The starting design is a 63-residue minibinder that lays its second and third helices against the target, a response regulatory domain-containing protein.

Target sequence: MEIKPIFLIIEDNLIDQLVIKQLLTKVLDIDQIIIANNGREGIQWLVTKNNDRPLIILLDIQMPIMNGFEFLEEFHKLKKGIKKGIQIYILSSTLDPDEIAAITANKYVSAFLNKPFPIDEFKTILLNY

Starting design: SLDEFVKYLAELVKQGKVSKEEYERFKHIKDNRDILPDDAEELYKTVNKEYEKYKKLYEKANQ

Here is the predicted structure of the unmutated complex.
């Protein structure tokens, strides 16, 4: 039985949460998806998790309470053991080149994905390793 | 229908009454409806509530 990654979706919009979850389930056959409604909930889950499956974070930048940039700052402060092996993909509808450049310069960010969630592009990224 | 909903949203974006991000969200659902499962009841209930809201907004904007 192949070990599938766990997904942590950090997203405040209910429709976006549900669409991303359904696409991951249907297209990639993902079996464990955690939803955090903001960056703070995401950090709380990360520090309390106790499994060893690979983890992929889908992180929306534009959120209330703790936006995606603030999440990345808190993620940086986490213990190295917690962060090891985590891939972070940024979701944003931004067209601002300065914001895109800041996103892609962050060392924890594996890729920038333009919203709406591009399941076919994402599948290609994951399956071509 | 979802096709009509997306058309309403497109017009509302041109009028500045709906964000482009909101339009793209529902267009994405329309474009992927063959992939999204039939048993996504919570999703489609949520989408229908938004449809009724924006349908009323569209009708008001075009009187």
């Amino acid at each position: 039985m192949e070990i599938k990654p766990i997904f942590l979706i950090i997203e405040d919009n209910l429709i976006d949460q549900l669409v991303i979850k359904q696409l991951l389930t249907k297209v990639l056959d993902i079996d464990q998806i955690i939803i955090a409604n903001n960056g703070r909930e995401g950090i709380q889950w990360l520090v309390t998790k106790n499994n060893d499956r690979p983890l992929i974070i889908l992180l929306d930048i534009q959120m209330p309470i703790m936006n995606g940039f603030e999440f990345l700052e808190e993620f940086h402060k986490l213990k190295k053991g917690i962060k090891k092996g985590i891939q972070i993909y940024i979701l944003s509808s931004t067209l601002d080149p300065d914001e895109i450049a800041a996103i892609t310069a962050n060392k924890y960010v594996s890729a920038f994905l333009n919203k709406p969630f591009p399941i076919d592009e994402f599948k290609t990224i994951l399956l071509n390793y | 229908s979802l096709d009509e909903f997306v058309k309403y949203l497109a017009e509302l974006v041109k009028q500045g009454k709906v964000s482009k991000e909101e339009y793209e969200r529902f267009k994405h659902i329309k474009d992927n409806r063959d992939i999204l499962p039939d048993d996504a009841e919570e999703l489609y209930k949520t989408v229908n509530k938004e449809y009724e809201k924006y349908k009323k907004l569209y009708e008001k904007a075009n009187q």

Every structure and every effect on binding described here is computed rather than measured. Much of the binder rests along a target helix that presents Leu14, Ile15, Leu18, Val19, Gln22, Leu23, Lys26 and Val27. This largely hydrophobic surface meets the binder's Phe26, Ile29, Ile35, Leu36 and Pro37 from helix 2, Ala40 from the following loop, and Glu42, Leu43 and Thr46 from helix 3. Among the polar contacts, binder Arg25 and Glu21 form salt bridges with target Asp16 and Lys115 respectively, and binder His28 hydrogen-bonds to the backbone of target Phe117.

The first variant, Arg25His in helix 2, ranks worse than the starting design, which remains the parent, the best design so far and the basis for new edits. Arginine pairs with target Asp16, hydrogen-bonds to target Asn13 and lies against target Ile15. Histidine is shorter and mostly uncharged, so it probably cannot replace that salt bridge, and the model finds no reliable placement for the variant.

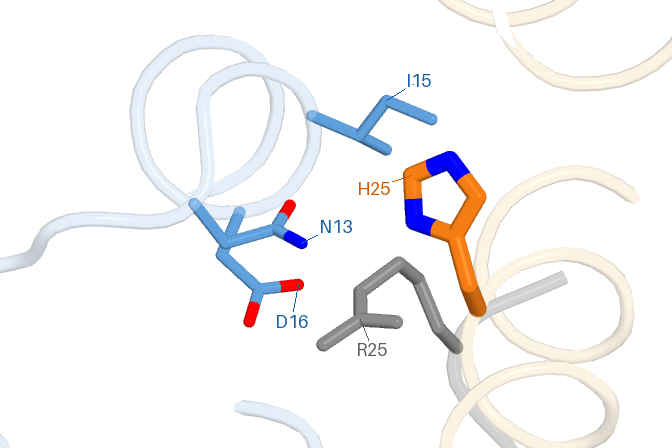
Arg25His is laid onto the parent's pose, with the old side chain in gray, the new one in orange, and target Asn13, Ile15 and Asp16 in blue. Here and below, any dashes link polar atoms that lie close in one sampled model; the discussion ignores those that don't recur across predictions.

Combining Asn32Tyr in helix 2 with Thr46Ala and Val47Ile in helix 3 gives a large predicted gain. Binder Asn32 only grazes target Leu23, whereas tyrosine packs against target Leu23 and Ile119 and hydrogen-bonds to target Asp120. An aromatic ring with a polar tip suits such a hydrophobic patch bordered by an acid. Binder Ala46 keeps threonine's contact with target Ile15 but loses target Leu14, and binder Ile47 just brushes target Ile15, where valine had no lasting contact. This variant alone cannot apportion the credit, and all three edits are carried forward.

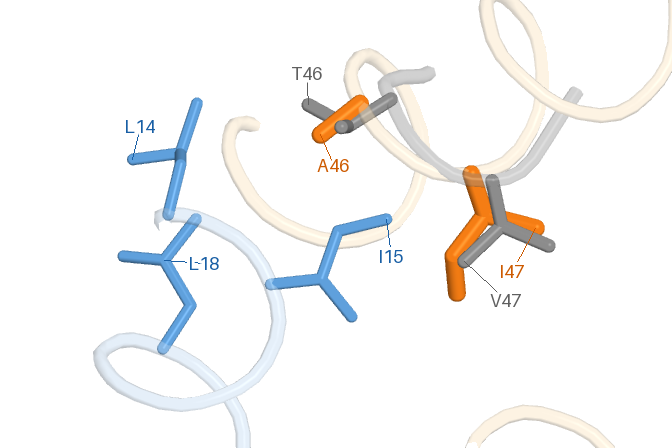
Thr46Ala and Val47Ile are shown with target Leu14, Ile15 and Leu18.

Pro37Leu, at the end of helix 2, ranks far worse and is not kept. Proline rests against target Lys26 in the parent, and the variant cannot be placed with confidence. Proline also restricts the backbone, so replacing it may disturb the turn into the loop as it is built in this parent.

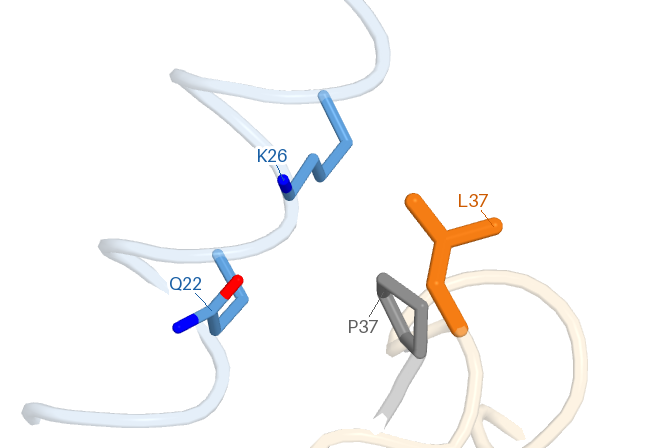
Pro37Leu is shown beside target Gln22 and Lys26.

For Ala40Gly, in the loop, the predicted effect is positive, and the variant becomes the parent. Alanine touches target Gln22, while glycine makes no persistent contact, and binder Glu50 also loses its packing against target Ile15. The contacts do not explain the gain. Possibly glycine's wider range of backbone angles lets the loop settle with less strain.

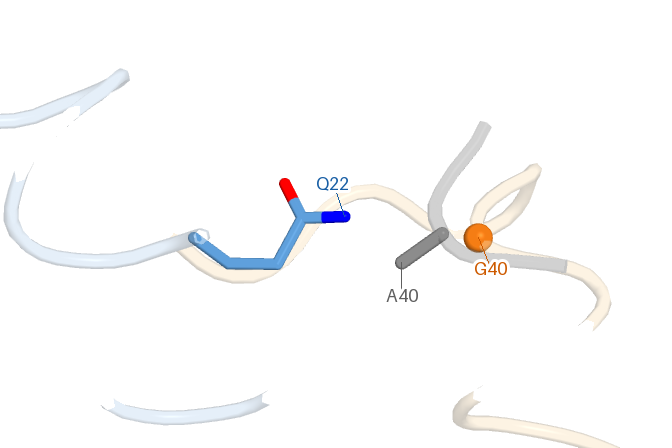
Ala40Gly is shown with target Gln22.

Glu24Trp, Arg25Phe and Tyr32Glu, all in helix 2, together bring a large predicted loss. In the parent these positions contact target Pro116, Asp16 and Asp120 respectively, but the variant has no dependable bound arrangement. Phenylalanine cannot form arginine's salt bridge, and glutamate would bring a negative charge toward target Asp120. Either could be responsible, as could the bulk of tryptophan.

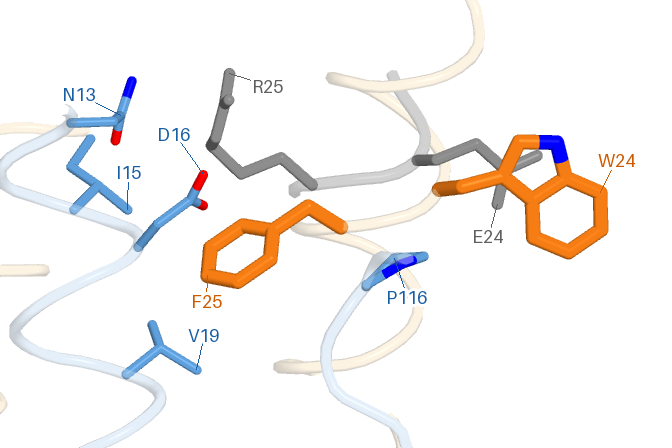
Arg25Phe and Glu24Trp are overlaid on the parent's pose near target Ile15, Asp16 and Pro116.

The variant with Arg25Tyr, Ile35Tyr and Leu43Gln is much less likely to bind, by the model, and its position on the target is uncertain. It removes the charge that pairs with target Asp16, enlarges the side chain resting on target Lys26 and Val27, and puts a polar amide where leucine covers target Leu18 and Val19. The three effects cannot be separated here.

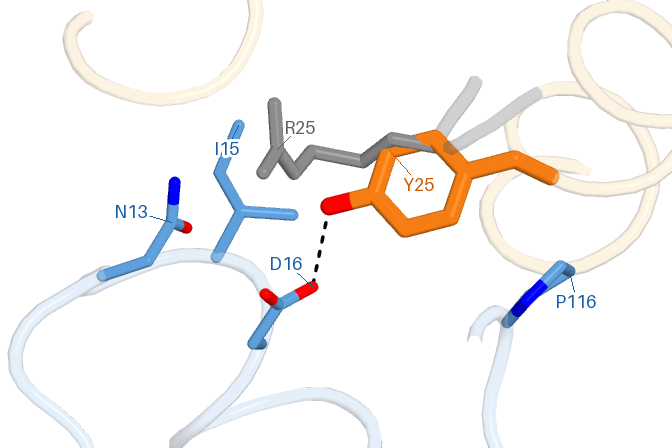
Arg25Tyr is shown among target Asn13, Ile15, Asp16 and Pro116.

With Glu21Tyr, Ile29Trp and Glu42Asp, the predicted effect is strongly negative. The parent's side chains touch target Ser93, Val19 and Leu18 respectively, and no convincing complex emerges once they are replaced. Tryptophan may be too large for the space isoleucine fills in the middle of the interface, although the other edits could contribute.

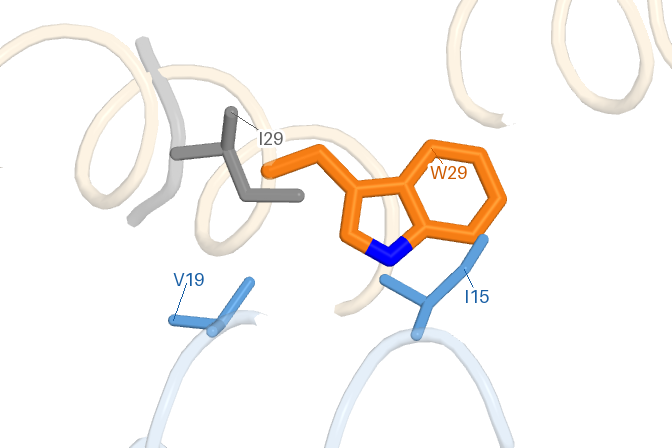
Ile29Trp is superimposed on the parent's pose beside target Ile15 and Val19.

Tyr32Asn, which restores the starting residue, ranks worse. Packing against target Leu23 and Ile119 and the hydrogen bond to target Asp120 give way to a glancing touch on that same leucine. Because nothing else is edited, this variant shows that the tyrosine contributes to the prediction in its own right, probably by reaching a surface that asparagine is too short to cover. The parent keeps Tyr32.

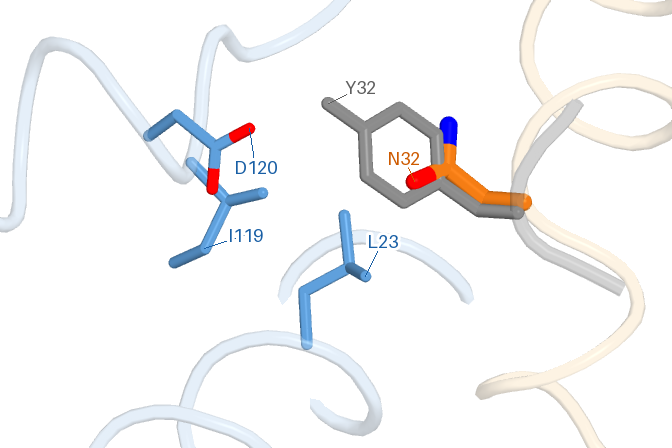
Tyr32Asn is shown with target Leu23, Ile119 and Asp120.

His28Lys, in helix 2, produces a large predicted loss. The histidine lies against target Pro116 and hydrogen-bonds to the backbone of target Phe117, whereas the lysine variant has no well-defined binding position. A flexible, charged chain is probably a poor substitute for a compact ring here, particularly with target Lys115 nearby.

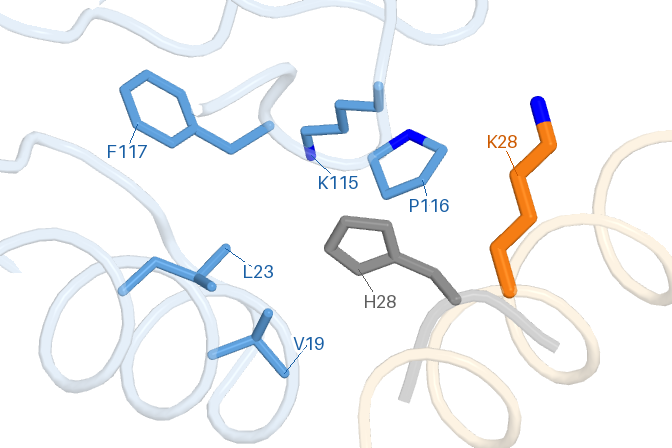
His28Lys is shown near target Lys115, Pro116 and Phe117.

At the same position, His28Asn ranks worse than the parent. Asparagine retains the contact with target Pro116 but loses the backbone hydrogen bond. Binder Tyr32 and Pro37 also lose their packing against target Leu23 and Gln22 respectively. A compact polar residue thus seems better tolerated than lysine, but only histidine is seen to supply both the packing and the bond, and it stays.

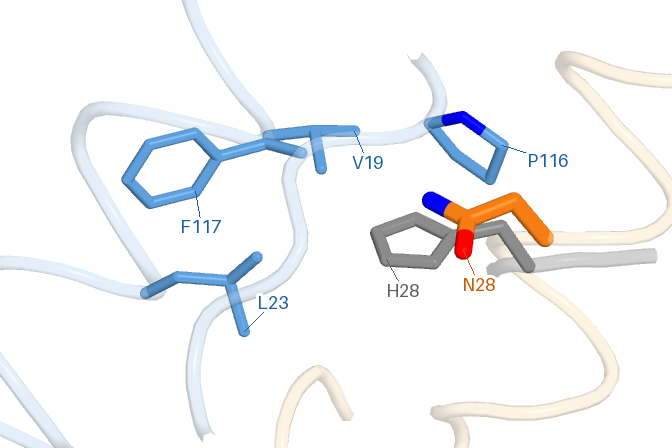
His28Asn is shown with target Val19, Leu23, Pro116 and Phe117.

Glu24Asp, Arg25Val and Ala46Arg make the design much less likely to bind, by the model, which settles on no trustworthy complex. The edits shorten the side chain touching target Pro116, remove the salt bridge to target Asp16, and put a long, charged chain where a methyl group meets target Ile15. The new arginine evidently does not rescue the design, though no single edit can be blamed.

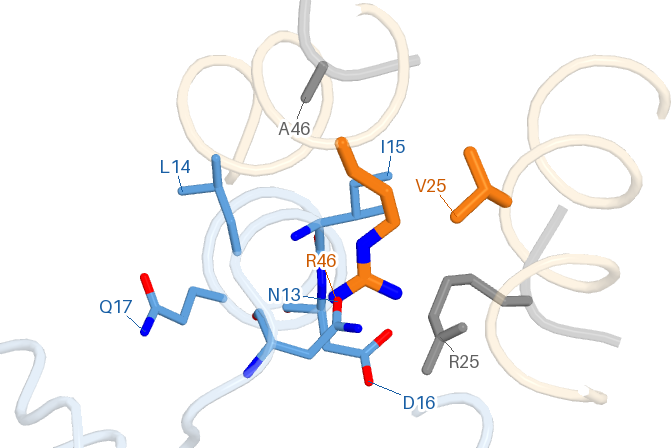
Arg25Val and Ala46Arg are laid onto the parent's pose near target Leu14, Ile15 and Asp16.

On its own, Ala46Met ranks far worse. Alanine in helix 3 sits against target Ile15, and with methionine the binder can no longer be placed reliably. Since methionine is also hydrophobic, size is the likelier problem. This close approach seems to accommodate alanine or the original threonine, but not a long side chain.

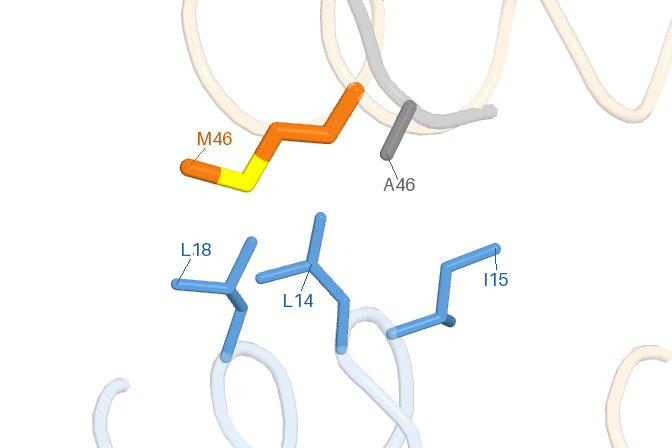
Ala46Met is overlaid on the parent's pose with target Leu14, Ile15 and Leu18.

Pro37Leu, now made in the parent that carries Gly40, yields a predicted gain and is carried forward. Proline touches target Gln22 in this parent, while leucine has no sustained target contact. Its neighbours gain instead: binder Leu36 reaches target Val19, and binder Leu36 and Asp38 form backbone hydrogen bonds with target Gln22, although binder Tyr32 loses target Leu23. The same edit ranks far worse with Ala40, and the two parents differ only at that position. Glycine plausibly lets the loop rearrange around the target glutamine once proline's constraint is lifted.

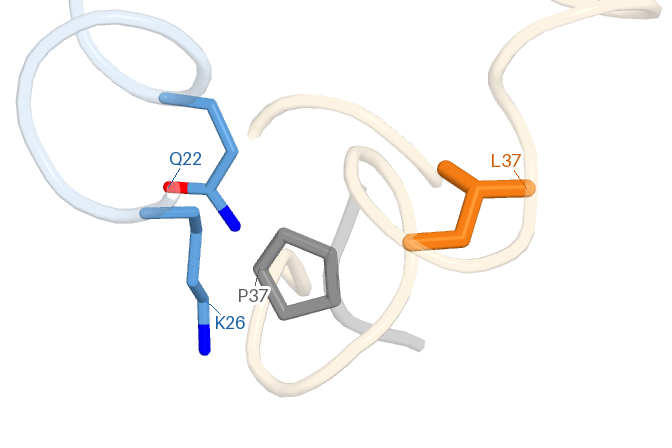
Pro37Leu is shown with target Gln22 and Lys26.

The predicted effect of Leu43Asn, in helix 3, is strongly negative. Asparagine still touches target Leu18 and adds a hydrogen bond to target Gln22, but gives up target Val19. Binder Phe26 and Ile35 lose their packing against target Ile15 and Val27 respectively, and binder Leu36 loses its backbone bond to target Gln22, while binder Tyr32 regains target Leu23. The new polar bond apparently cannot compensate for poorer hydrophobic packing along the helix.

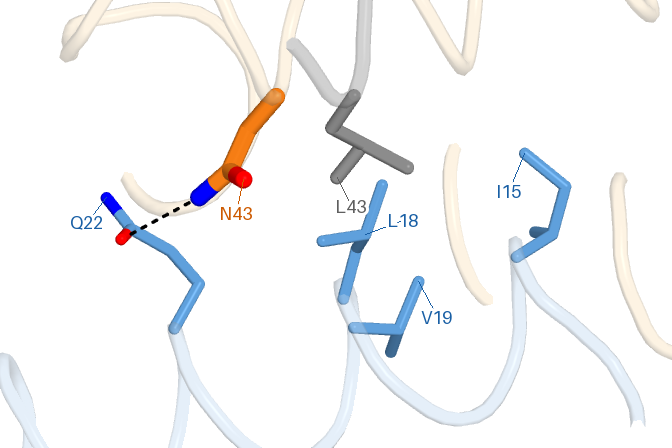
Leu43Asn is shown among target Ile15, Leu18, Val19 and Gln22.

Leu36Asn, in helix 2, leads to a large predicted loss. Leucine nestles among target Val19, Gln22 and Leu23, and the asparagine variant lacks a credible bound pose. The two side chains are similarly branched, which suggests that the cost lies in burying a polar amide against a mostly nonpolar surface.

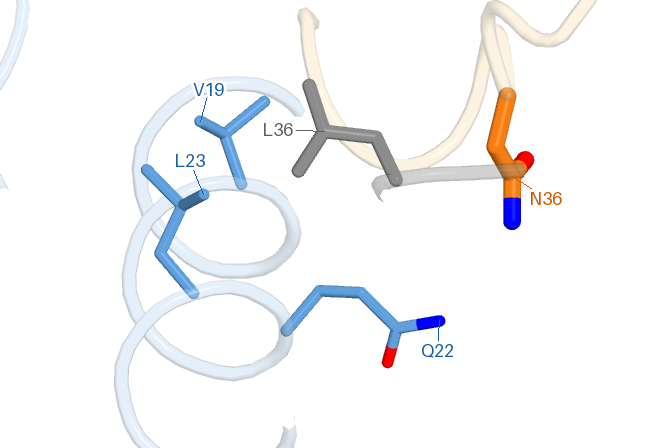
Leu36Asn is superimposed on the parent's pose beside target Val19, Gln22 and Leu23.

The charge reversal Arg25Glu ranks far worse. It replaces the salt-bridge partner of target Asp16 with another acid, and the binder's placement becomes uncertain. Although the parent's arginine lies near the like charge of target Lys115, pairing with the aspartate appears to matter more, consistent with the predicted loss in every variant that replaces this arginine.

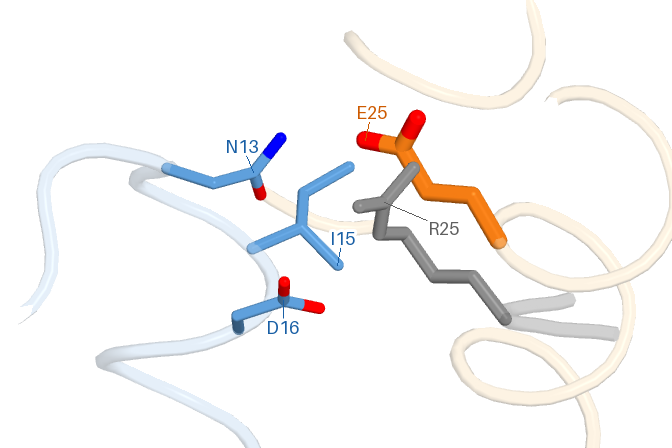
Arg25Glu is laid onto the parent's pose with target Asn13, Ile15 and Asp16.

Ile35Glu, in helix 2, leaves the design much less likely to bind, by the model. Isoleucine lies against target Lys26 and Val27. Glutamate could in principle pair with the lysine, but no clear complex results, suggesting that this site favors nonpolar contact with the valine and the lysine's hydrocarbon stem.

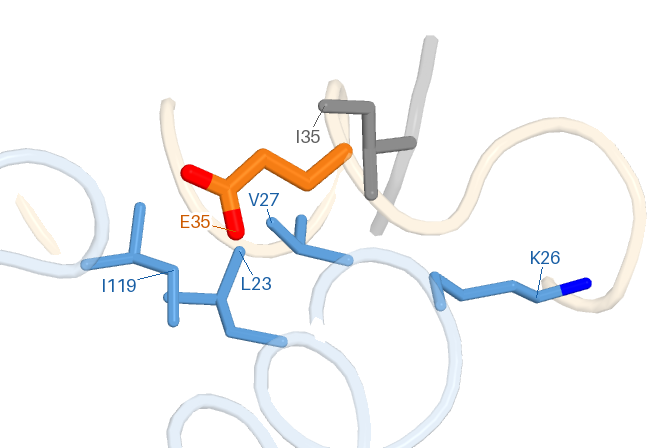
Ile35Glu is overlaid on the parent's pose near target Leu23, Lys26, Val27 and Ile119.

Together, Ile29Trp, Tyr32Arg and Glu42Trp rank far worse, and the model cannot position the variant securely. Bulky tryptophans replace the side chains touching target Val19 and Leu18. Arginine might pair with target Asp120, but it lacks the tyrosine ring that suits target Ile119. Crowding is a plausible cause, though none of these edits is tested alone.

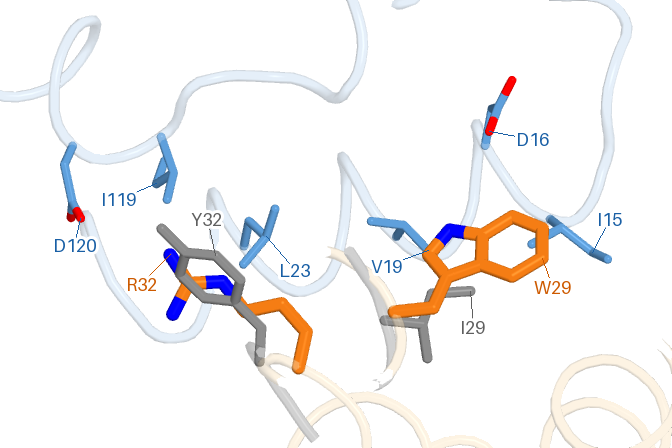
Tyr32Arg and Ile29Trp are shown with target Val19, Leu23, Ile119 and Asp120.

The best design overall carries Asn32Tyr, Pro37Leu, Ala40Gly, Thr46Ala and Val47Ile. It ranks far better than the starting design, and its interface is predicted with confidence.

Final design: SLDEFVKYLAELVKQGKVSKEEYERFKHIKDYRDILLDDGEELYKAINKEYEKYKKLYEKANQ

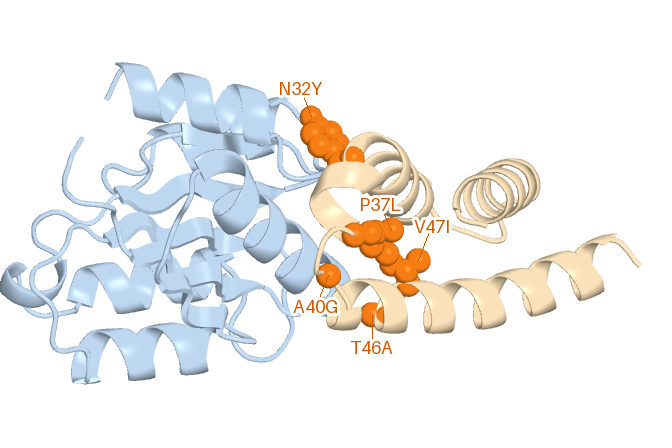
The final complex is shown with the target in pale blue, the binder in pale orange, and the side chains that differ from the start as orange spheres.

Against this target, the predictions favor a binder that covers the exposed helix with closely fitting hydrophobic side chains. Binder Ile35, Leu36 and Leu43 each suffer from the polar replacement tried alone, and binder Phe26 and Ile29 continue their surface. Binder position 46 does best with a small residue, and tryptophan at position 29 is suspect, though only from combined edits.

Around this core, the predictions favor specific polar partners: binder Arg25 for target Asp16, binder His28 for target Pro116 and the backbone of target Phe117, and binder Tyr32 for target Ile119 and Asp120. They also favor a binder loop that makes backbone hydrogen bonds with target Gln22, with binder Leu37 helping alongside Gly40 but not Ala40. What they disfavor is losing these partners, putting polar groups on the hydrophobic face, or adding bulk where binder and target already sit close.